Researcher: The target is bile acid 7-alpha dehydratase from Actinomycetes: MSVSPSPETLDADLARRLARMEAVESIKALKHRYFRACDAKDPKGFRDCFIAAGSALDYGELGAFDADGMAAVFESIALKQVDGKHVILDMHHGLHPDITIIDDTTASGRWTLQFRQVNLVEKTETVSTGEYTDEYVIEDGAWKIATCRFDRIWSITRPIDDSCRITQ

The starting design is a 63-residue minibinder: RRRRLTAEDVLTVIRRLPRIADENGLSEADGESAAVNFFSFLMHGLYDDDDLDEIDEILAMPD

Folding the sequences together gives this model.
């Protein structure tokens, strides 16, 4: 019989599709803020990415954390410098997000991480890759991370010698 | 199986590493560098079984 939705049904469908697309983009922005906070050694920016209570963070052997606990750890080392400079230089590249909107207030996502680190303590450089498996919720009108799991896939660590010029 | 570390465990290791360095005649800067390096290894899964055994030993130290 009728194969055409009414104009009111089309408007509602379009609004729902736009909201879904906006949610995906907001979640991407949230995860980018997470990565920037890590790279910048910013514990407050890190903490703000997570729900206020009941978060669960699982980085392998660090699987008994919530966001307050991890931020406390991060804060305890964020100001540690040798000769006025940071000794661990990180860069997090979040790639290939696969984000699923579950309903108006919940979503999940997977991110490939390509991670690069210069470690001035060990005199090494590392290229590492892994995968984040995240759950997101709306809290007070904003998308937040409720759970965050990271699984390393592989890494390559190589020594650096004194001939290398490192700038910061 | 090895139990997983809590935030309190990690903070304990971070606090104890400078003390261990001092007791072994190493500088305070060496102790601080060890603490930063430990966190970086755990955060990114850059550790092996020997590292985890060392962590367990540090956590078991008497005060």
């Amino acid at each position: 019989m009728s194969v055409s939705p009414s104009p009111e049904t089309l408007d509602a469908d379009l609004a729902r599709r736009l909201a879904r697309m906006e949610a995906v983009e907001s979640i991407k922005a949230l995860k980018h803020r997470y990565f920037r906070a890590c790279d910048a050694k910013d514990p407050k920016g890190f903490r703000d990415c997570f729900i206020a209570a009941g978060s669960a963070l699982d980085y392998g052997e660090l699987g008994a954390f919530d966001a307050d606990g991890m931020a406390a750890v991060f804060e305890s080392i964020a100001l540690k410098q040798v000769d006025g400079k940071h000794v661990i230089l990180d860069m997090h590249h979040g790639l290939h997000p696969d984000i699923t909107i579950i309903d108006d207030t919940t979503a999940s996502g997977r991110w490939t991480l390509q991670f690069r680190q210069v470690n001035l303590v060990e005199k090494t450089e590392t290229v590492s890759t892994g995968e984040y498996t995240d759950e997101y919720v709306i809290e007070d009108g904003a998308w937040k991370i409720a759970t965050c799991r990271f699984d390393r896939i592989w890494s390559i660590t190589r020594p650096i010698d004194d001939s290398c010029r490192i700038t910061q | 199986r090895r139990r997983r570390l809590t935030a309190e465990d990690v903070l304990t290791v971070i606090r104890r590493l400078p003390r261990i360095a001092d007791e072994n005649g190493l500088s305070e800067a060496d102790g601080e560098s060890a603490a930063v390096n430990f966190f970086s290894f755990l955060m990114h899964g850059l550790y092996d079984d020997d590292d985890l055994d060392e962590i367990d030993e540090i956590l078991a130290m008497p005060d």

Where does it sit?

Modeller: Its first two helices meet a target helix carrying M70, V73 and I77. Its N-terminus follows the target loop around L62, and its second helix also reaches strands bearing H92, F115 and Q117. All structures and binding outcomes here are computed, not measured.

Researcher: What does P18R do in the binder's first helix, where proline makes no lasting target contact?

Modeller: It is computed to be strongly favorable and is carried forward. Arginine hydrogen-bonds to the backbone of target S76, while binder E28 replaces E32 in a salt bridge with target K80. Longer reach probably helps, as may removing proline from a helix.

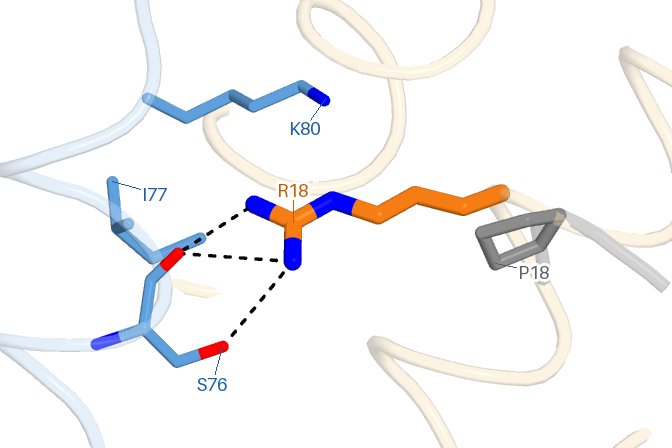
P18R beside target S76, I77 and K80, with the old side chain gray, the new one orange and target residues blue. The close-ups each come from a single predicted structure, whose polar contacts are dashed; some don't hold up in repeat predictions, and the text doesn't count them.

Researcher: V10, in the same helix, rests against target F65 and V73. What about V10A?

Modeller: This mutant is computed to be favorable and becomes the best design so far. Alanine touches the same residues, so the contacts don't explain the gain; its greater helix propensity might.

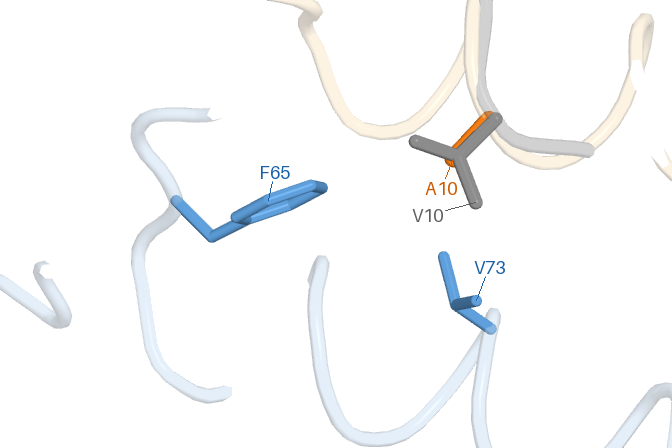
V10A with target F65 and V73.

Researcher: Binder loop residue Y47 leans on target L62 and hydrogen-bonds to the backbone of E61 and L62. How does Y47F fare?

Modeller: The computed effect is unfavorable, so tyrosine stays. Phenylalanine still meets L62 but has no hydroxyl for those hydrogen bonds, which is the likely cost.

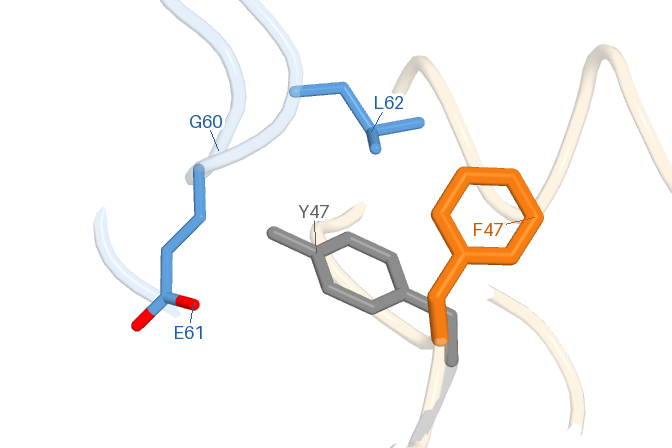
Y47F near target G60, E61 and L62.

Researcher: And E32L, where the second helix's glutamate lies against target K80 and V87?

Modeller: It is computed to be strongly unfavorable and is dropped. Leucine keeps both neighbors, but binder R18 loses its bond to target S76. A negative charge near K80 may matter even without a steady salt bridge.

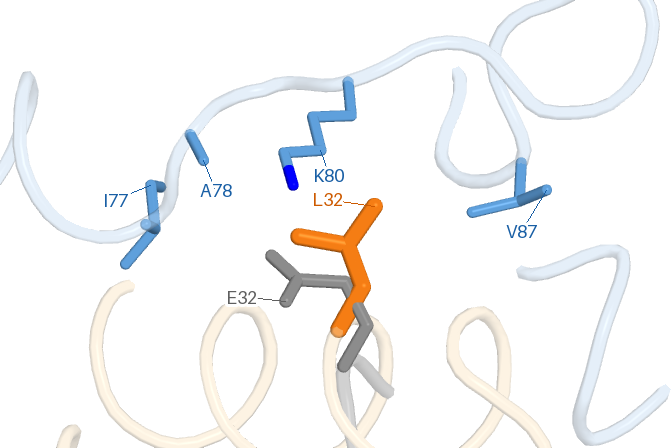
E32L among target I77, A78, K80 and V87.

Researcher: In that helix, V36 contacts target I77 and I88, while F41 only grazes target L62. What happens with V36S+F41A?

Modeller: Together they are computed to be favorable, and both join P18R and V10A in the best design so far. Serine retains I88, and alanine remains marginal at L62. Shedding underused hydrophobic bulk may help, but neither substitution can be credited alone.

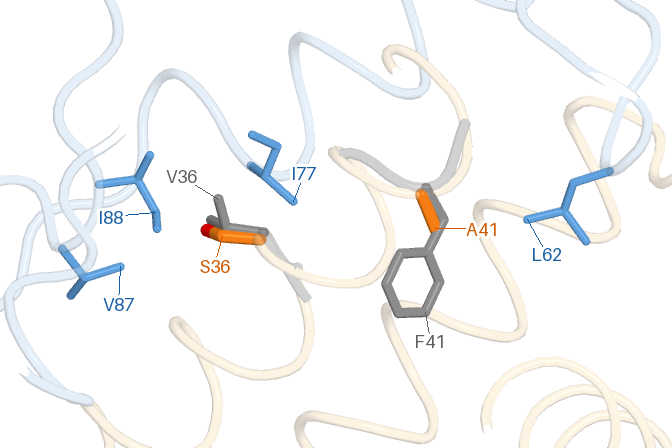
V36S+F41A with target L62, I77, V87 and I88.

Researcher: M43, further along the helix, nestles against target F46 and Y59. What does M43A give?

Modeller: A neutral prediction, and methionine is retained. Alanine only brushes target Y59, M70 and F150, suggesting that methionine's packing brings little net benefit.

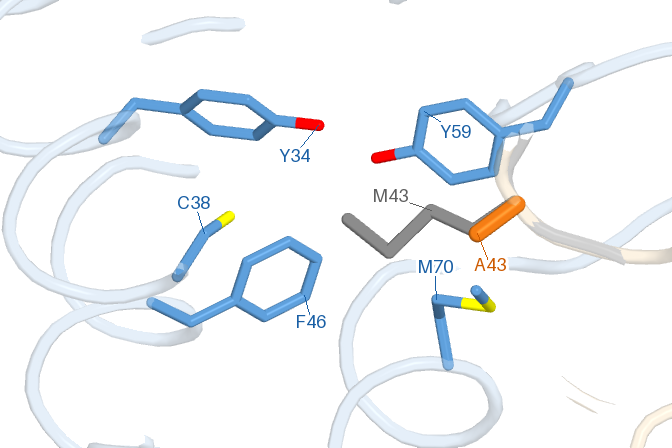
M43A with target Y34, C38, F46, Y59 and M70.

Researcher: Binder R18 now bonds to the target's S76 backbone and lies along K80. What about R18Q?

Modeller: That is computed to be unfavorable, so arginine remains. Glutamine scarcely reaches S76 and, like proline, lacks the hydrogen bond. Arginine's long, donor-rich side chain seems better suited to reaching that backbone.

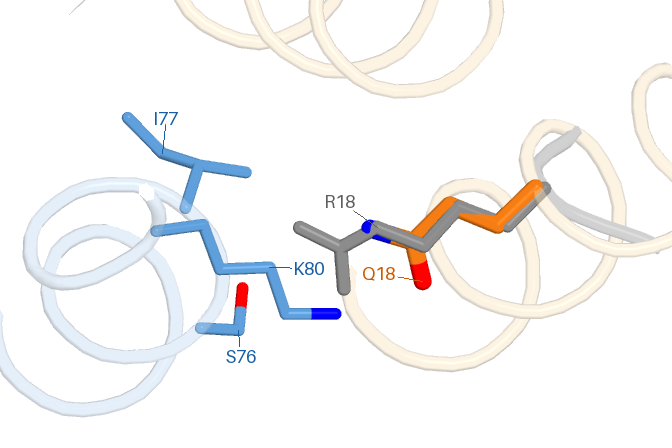
R18Q beside target S76, I77 and K80.

Researcher: L52, in the third helix, has only a glancing contact with target L62. How does L52F compare?

Modeller: It is computed to be neutral and is not adopted. Phenylalanine meets target E61 and L62, and binder Y47 gains a hydrogen bond to the E61 backbone. Added contact at this edge apparently need not improve a design.

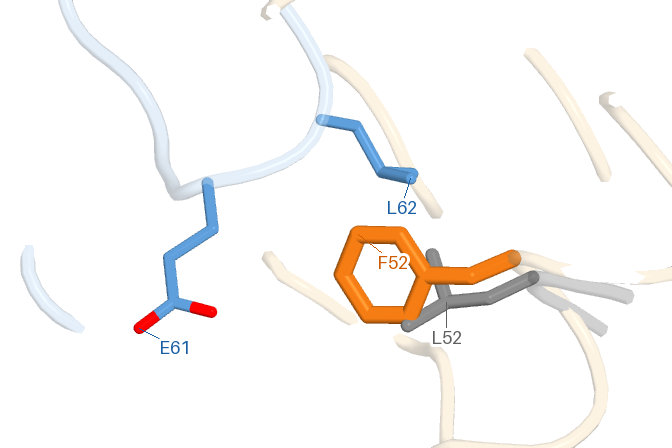
L52F next to target E61 and L62.

Researcher: Binder E32 touches target K80, V82 and V87. H44, ending the second helix, hydrogen-bonds to target H92 and contacts F115. What of E32L+H44F?

Modeller: The pair is computed to be strongly unfavorable, and neither is kept. Leucine contacts target I77, K80 and V87; phenylalanine sits among H92, L113, F115 and F150 without the hydrogen bond. E32L was very costly alone and could account for this, leaving the share of H44F unclear.

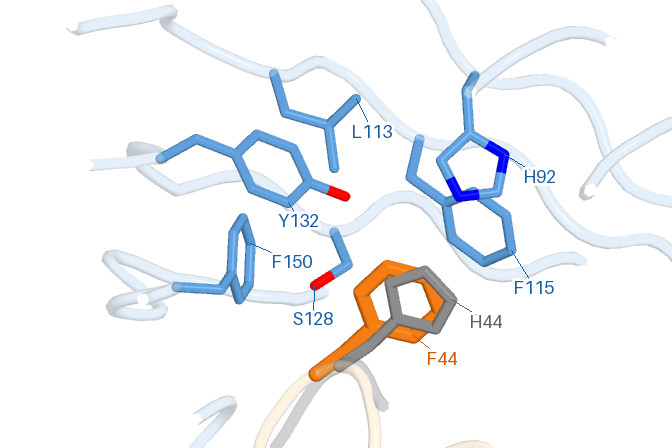
H44F amid target H92, L113, F115, S128, Y132 and F150.

Researcher: L42, in the second helix, fits against target L62 and F65. What does L42F do?

Modeller: The substitution is computed to be unfavorable, so leucine stays. The ring adds target Y59 and M70, but binder R4 and L5 lose hold of target A64, and binder I55 leaves L62. The extra bulk may disturb the fit around that target loop.

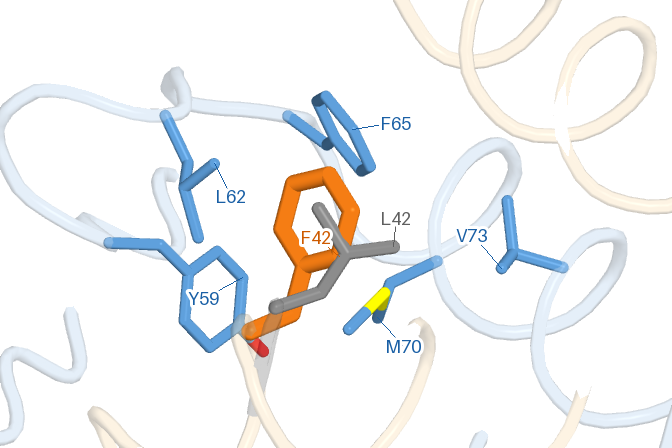
L42F with target Y59, L62, F65, M70 and V73.

Researcher: First-helix I14 meets target I77, and second-helix F39 covers target M70, V73, F74 and I77. How about I14V+F39W?

Modeller: This mutant is set aside, its computed effect being unfavorable. Both residues keep their partners, though the binder's N-terminus loses target A64. Tryptophan may crowd the patch, or valine may fill its place less well; the two effects can't be separated.

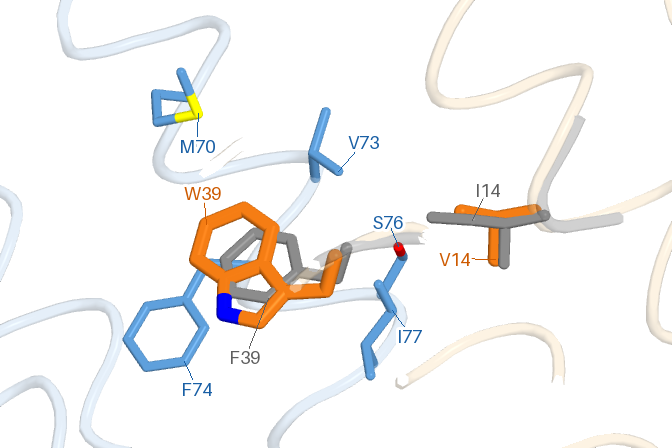
I14V+F39W with target M70, V73, F74, S76 and I77.

Researcher: What about H44F+Y47H, with binder H44 engaging target H92 and F115, and Y47 now simply resting on target L62?

Modeller: The combination is computed to be unfavorable and is not carried forward. F44 again trades its hydrogen bond for wider hydrophobic contact, while H47 touches target E61 and L62. The lost bond or the smaller ring at 47 could be responsible.

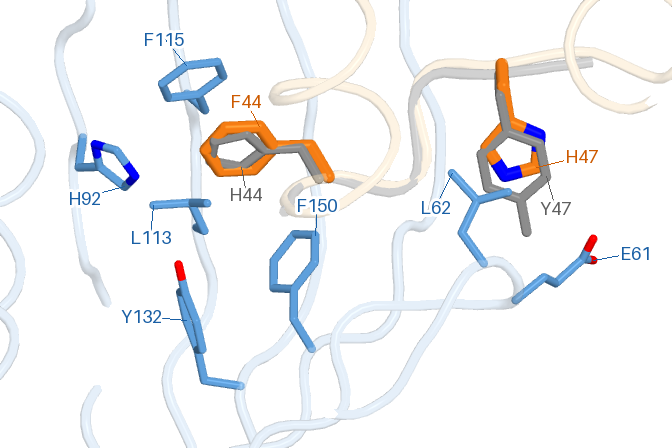
H44F+Y47H with target E61, L62, H92, L113, F115, Y132 and F150.

Researcher: G45, just past the second helix, hydrogen-bonds through its backbone to target R152. What follows from G45M?

Modeller: A strongly unfavorable computed outcome, so glycine is retained. Methionine finds no stable target contact, the R152 bond disappears, and contacts with target A64 and M70 are lost elsewhere. This turn probably needs a backbone shape that glycine adopts more easily.

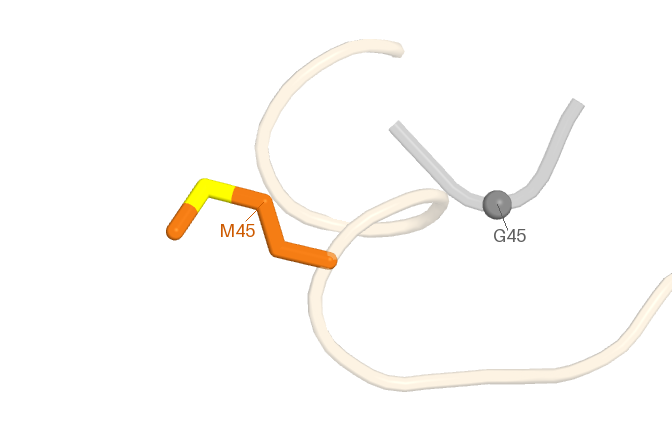
G45M, with the old binder overlaid on the new pose and no target residue near enough to draw.

Researcher: And M43Q, at the binder methionine against target F46 and Y59?

Modeller: It is computed to make essentially no difference, and the best design so far stands. Glutamine lies against target Y59 and M70. Taken with alanine, this suggests tolerance of both smaller and more polar side chains.

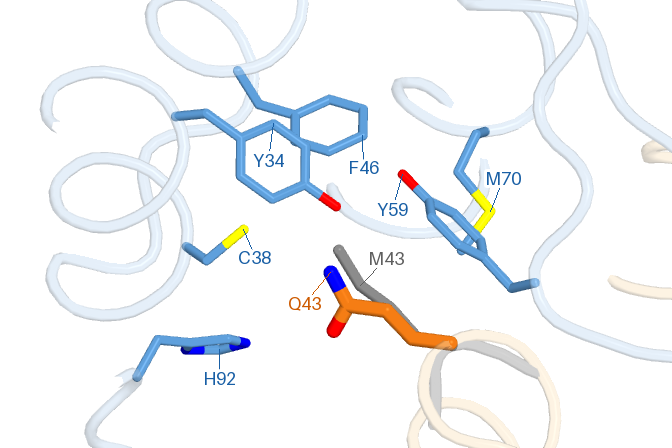
M43Q among target Y34, C38, F46, Y59, M70 and H92.

Researcher: L5, in the N-terminal loop, touches target L62 and forms backbone-to-backbone hydrogen bonds with L62 and A64. How does L5I fare?

Modeller: The computed result is neutral, and leucine is kept. Isoleucine preserves both interactions with L62 but loses the A64 bond, which therefore seems dispensable and is unlikely by itself to explain other mutants' losses.

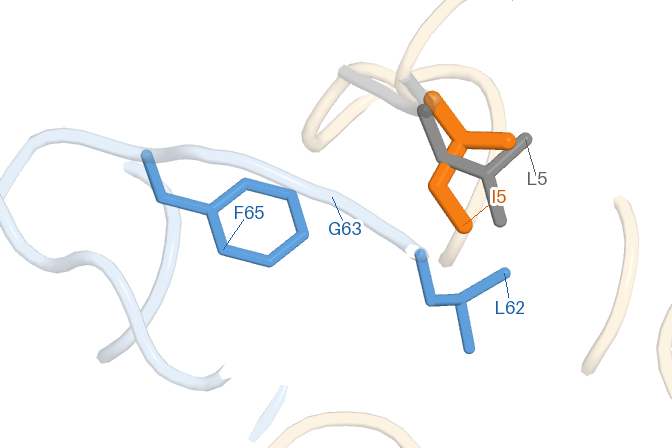
L5I beside target L62, G63 and F65.

Researcher: First-helix L11 sits against target V73. What does L11Y do?

Modeller: Tyrosine there is computed to be unfavorable and is left out. It contacts target S76 instead of V73, perhaps because the larger, more polar ring fits leucine's hydrophobic spot poorly.

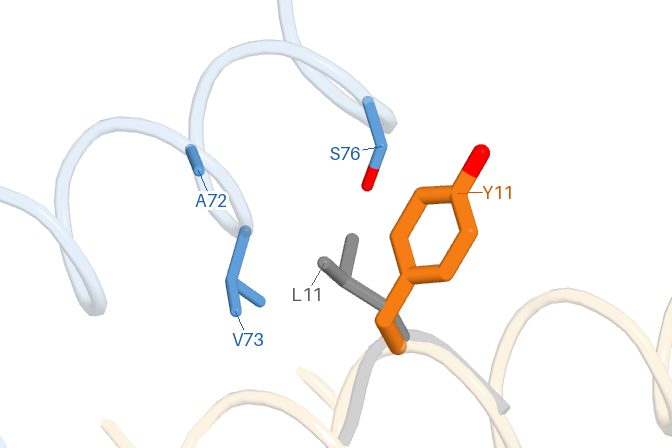
L11Y with target A72, V73 and S76.

Researcher: A35, in the second helix, just skims target I77. What about A35L?

Modeller: It is computed to be unfavorable, so alanine stays. Leucine makes fuller contact with I77, but binder E32 loses target V82 and binder N37 loses its hydrogen bond to target N119. The added bulk may nudge the helix out of position.

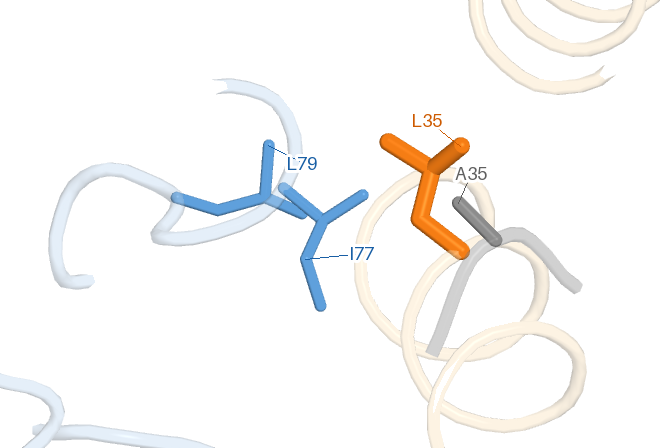
A35L near target I77 and L79.

Researcher: Which design is best overall?

Modeller: P18R+V10A+V36S+F41A, computed to be strongly favorable relative to the start, with a confidently predicted interface. Its sequence is: RRRRLTAEDALTVIRRLRRIADENGLSEADGESAASNFFSALMHGLYDDDDLDEIDEILAMPD

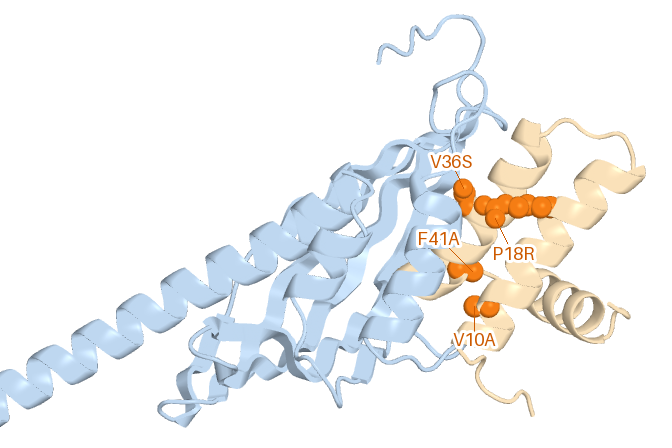
The whole final complex, with the target pale blue, the binder pale orange and side chains that differ from the start as orange spheres.

Researcher: What does this target want from a binder?

Modeller: The predictions favor a closely fitted hydrophobic face: binder L11, I14 and F39 against the target helix around V73 and I77, and L42 against target L62 and F65. They prefer alanine to the larger residues tried at binder positions 10 and 35, and favor small S36 and A41 as a pair.

Around that face, they favor arginine at 18 reaching the target's S76 backbone, glutamate at 32 near target K80, glycine at 45 by target R152, and tyrosine at 47. Binder H44 hydrogen-bonds to target H92, though its contribution is never isolated. Binder R4, S33, N37 and S40 also make modelled polar contacts, but are untested. Positions 5, 43 and 52 tolerate the alternatives tried.

The predictions argue against making position 32 hydrophobic, replacing the loop glycine, or adding bulk at 11, 35 and 42, even where a larger side chain touches more of the target.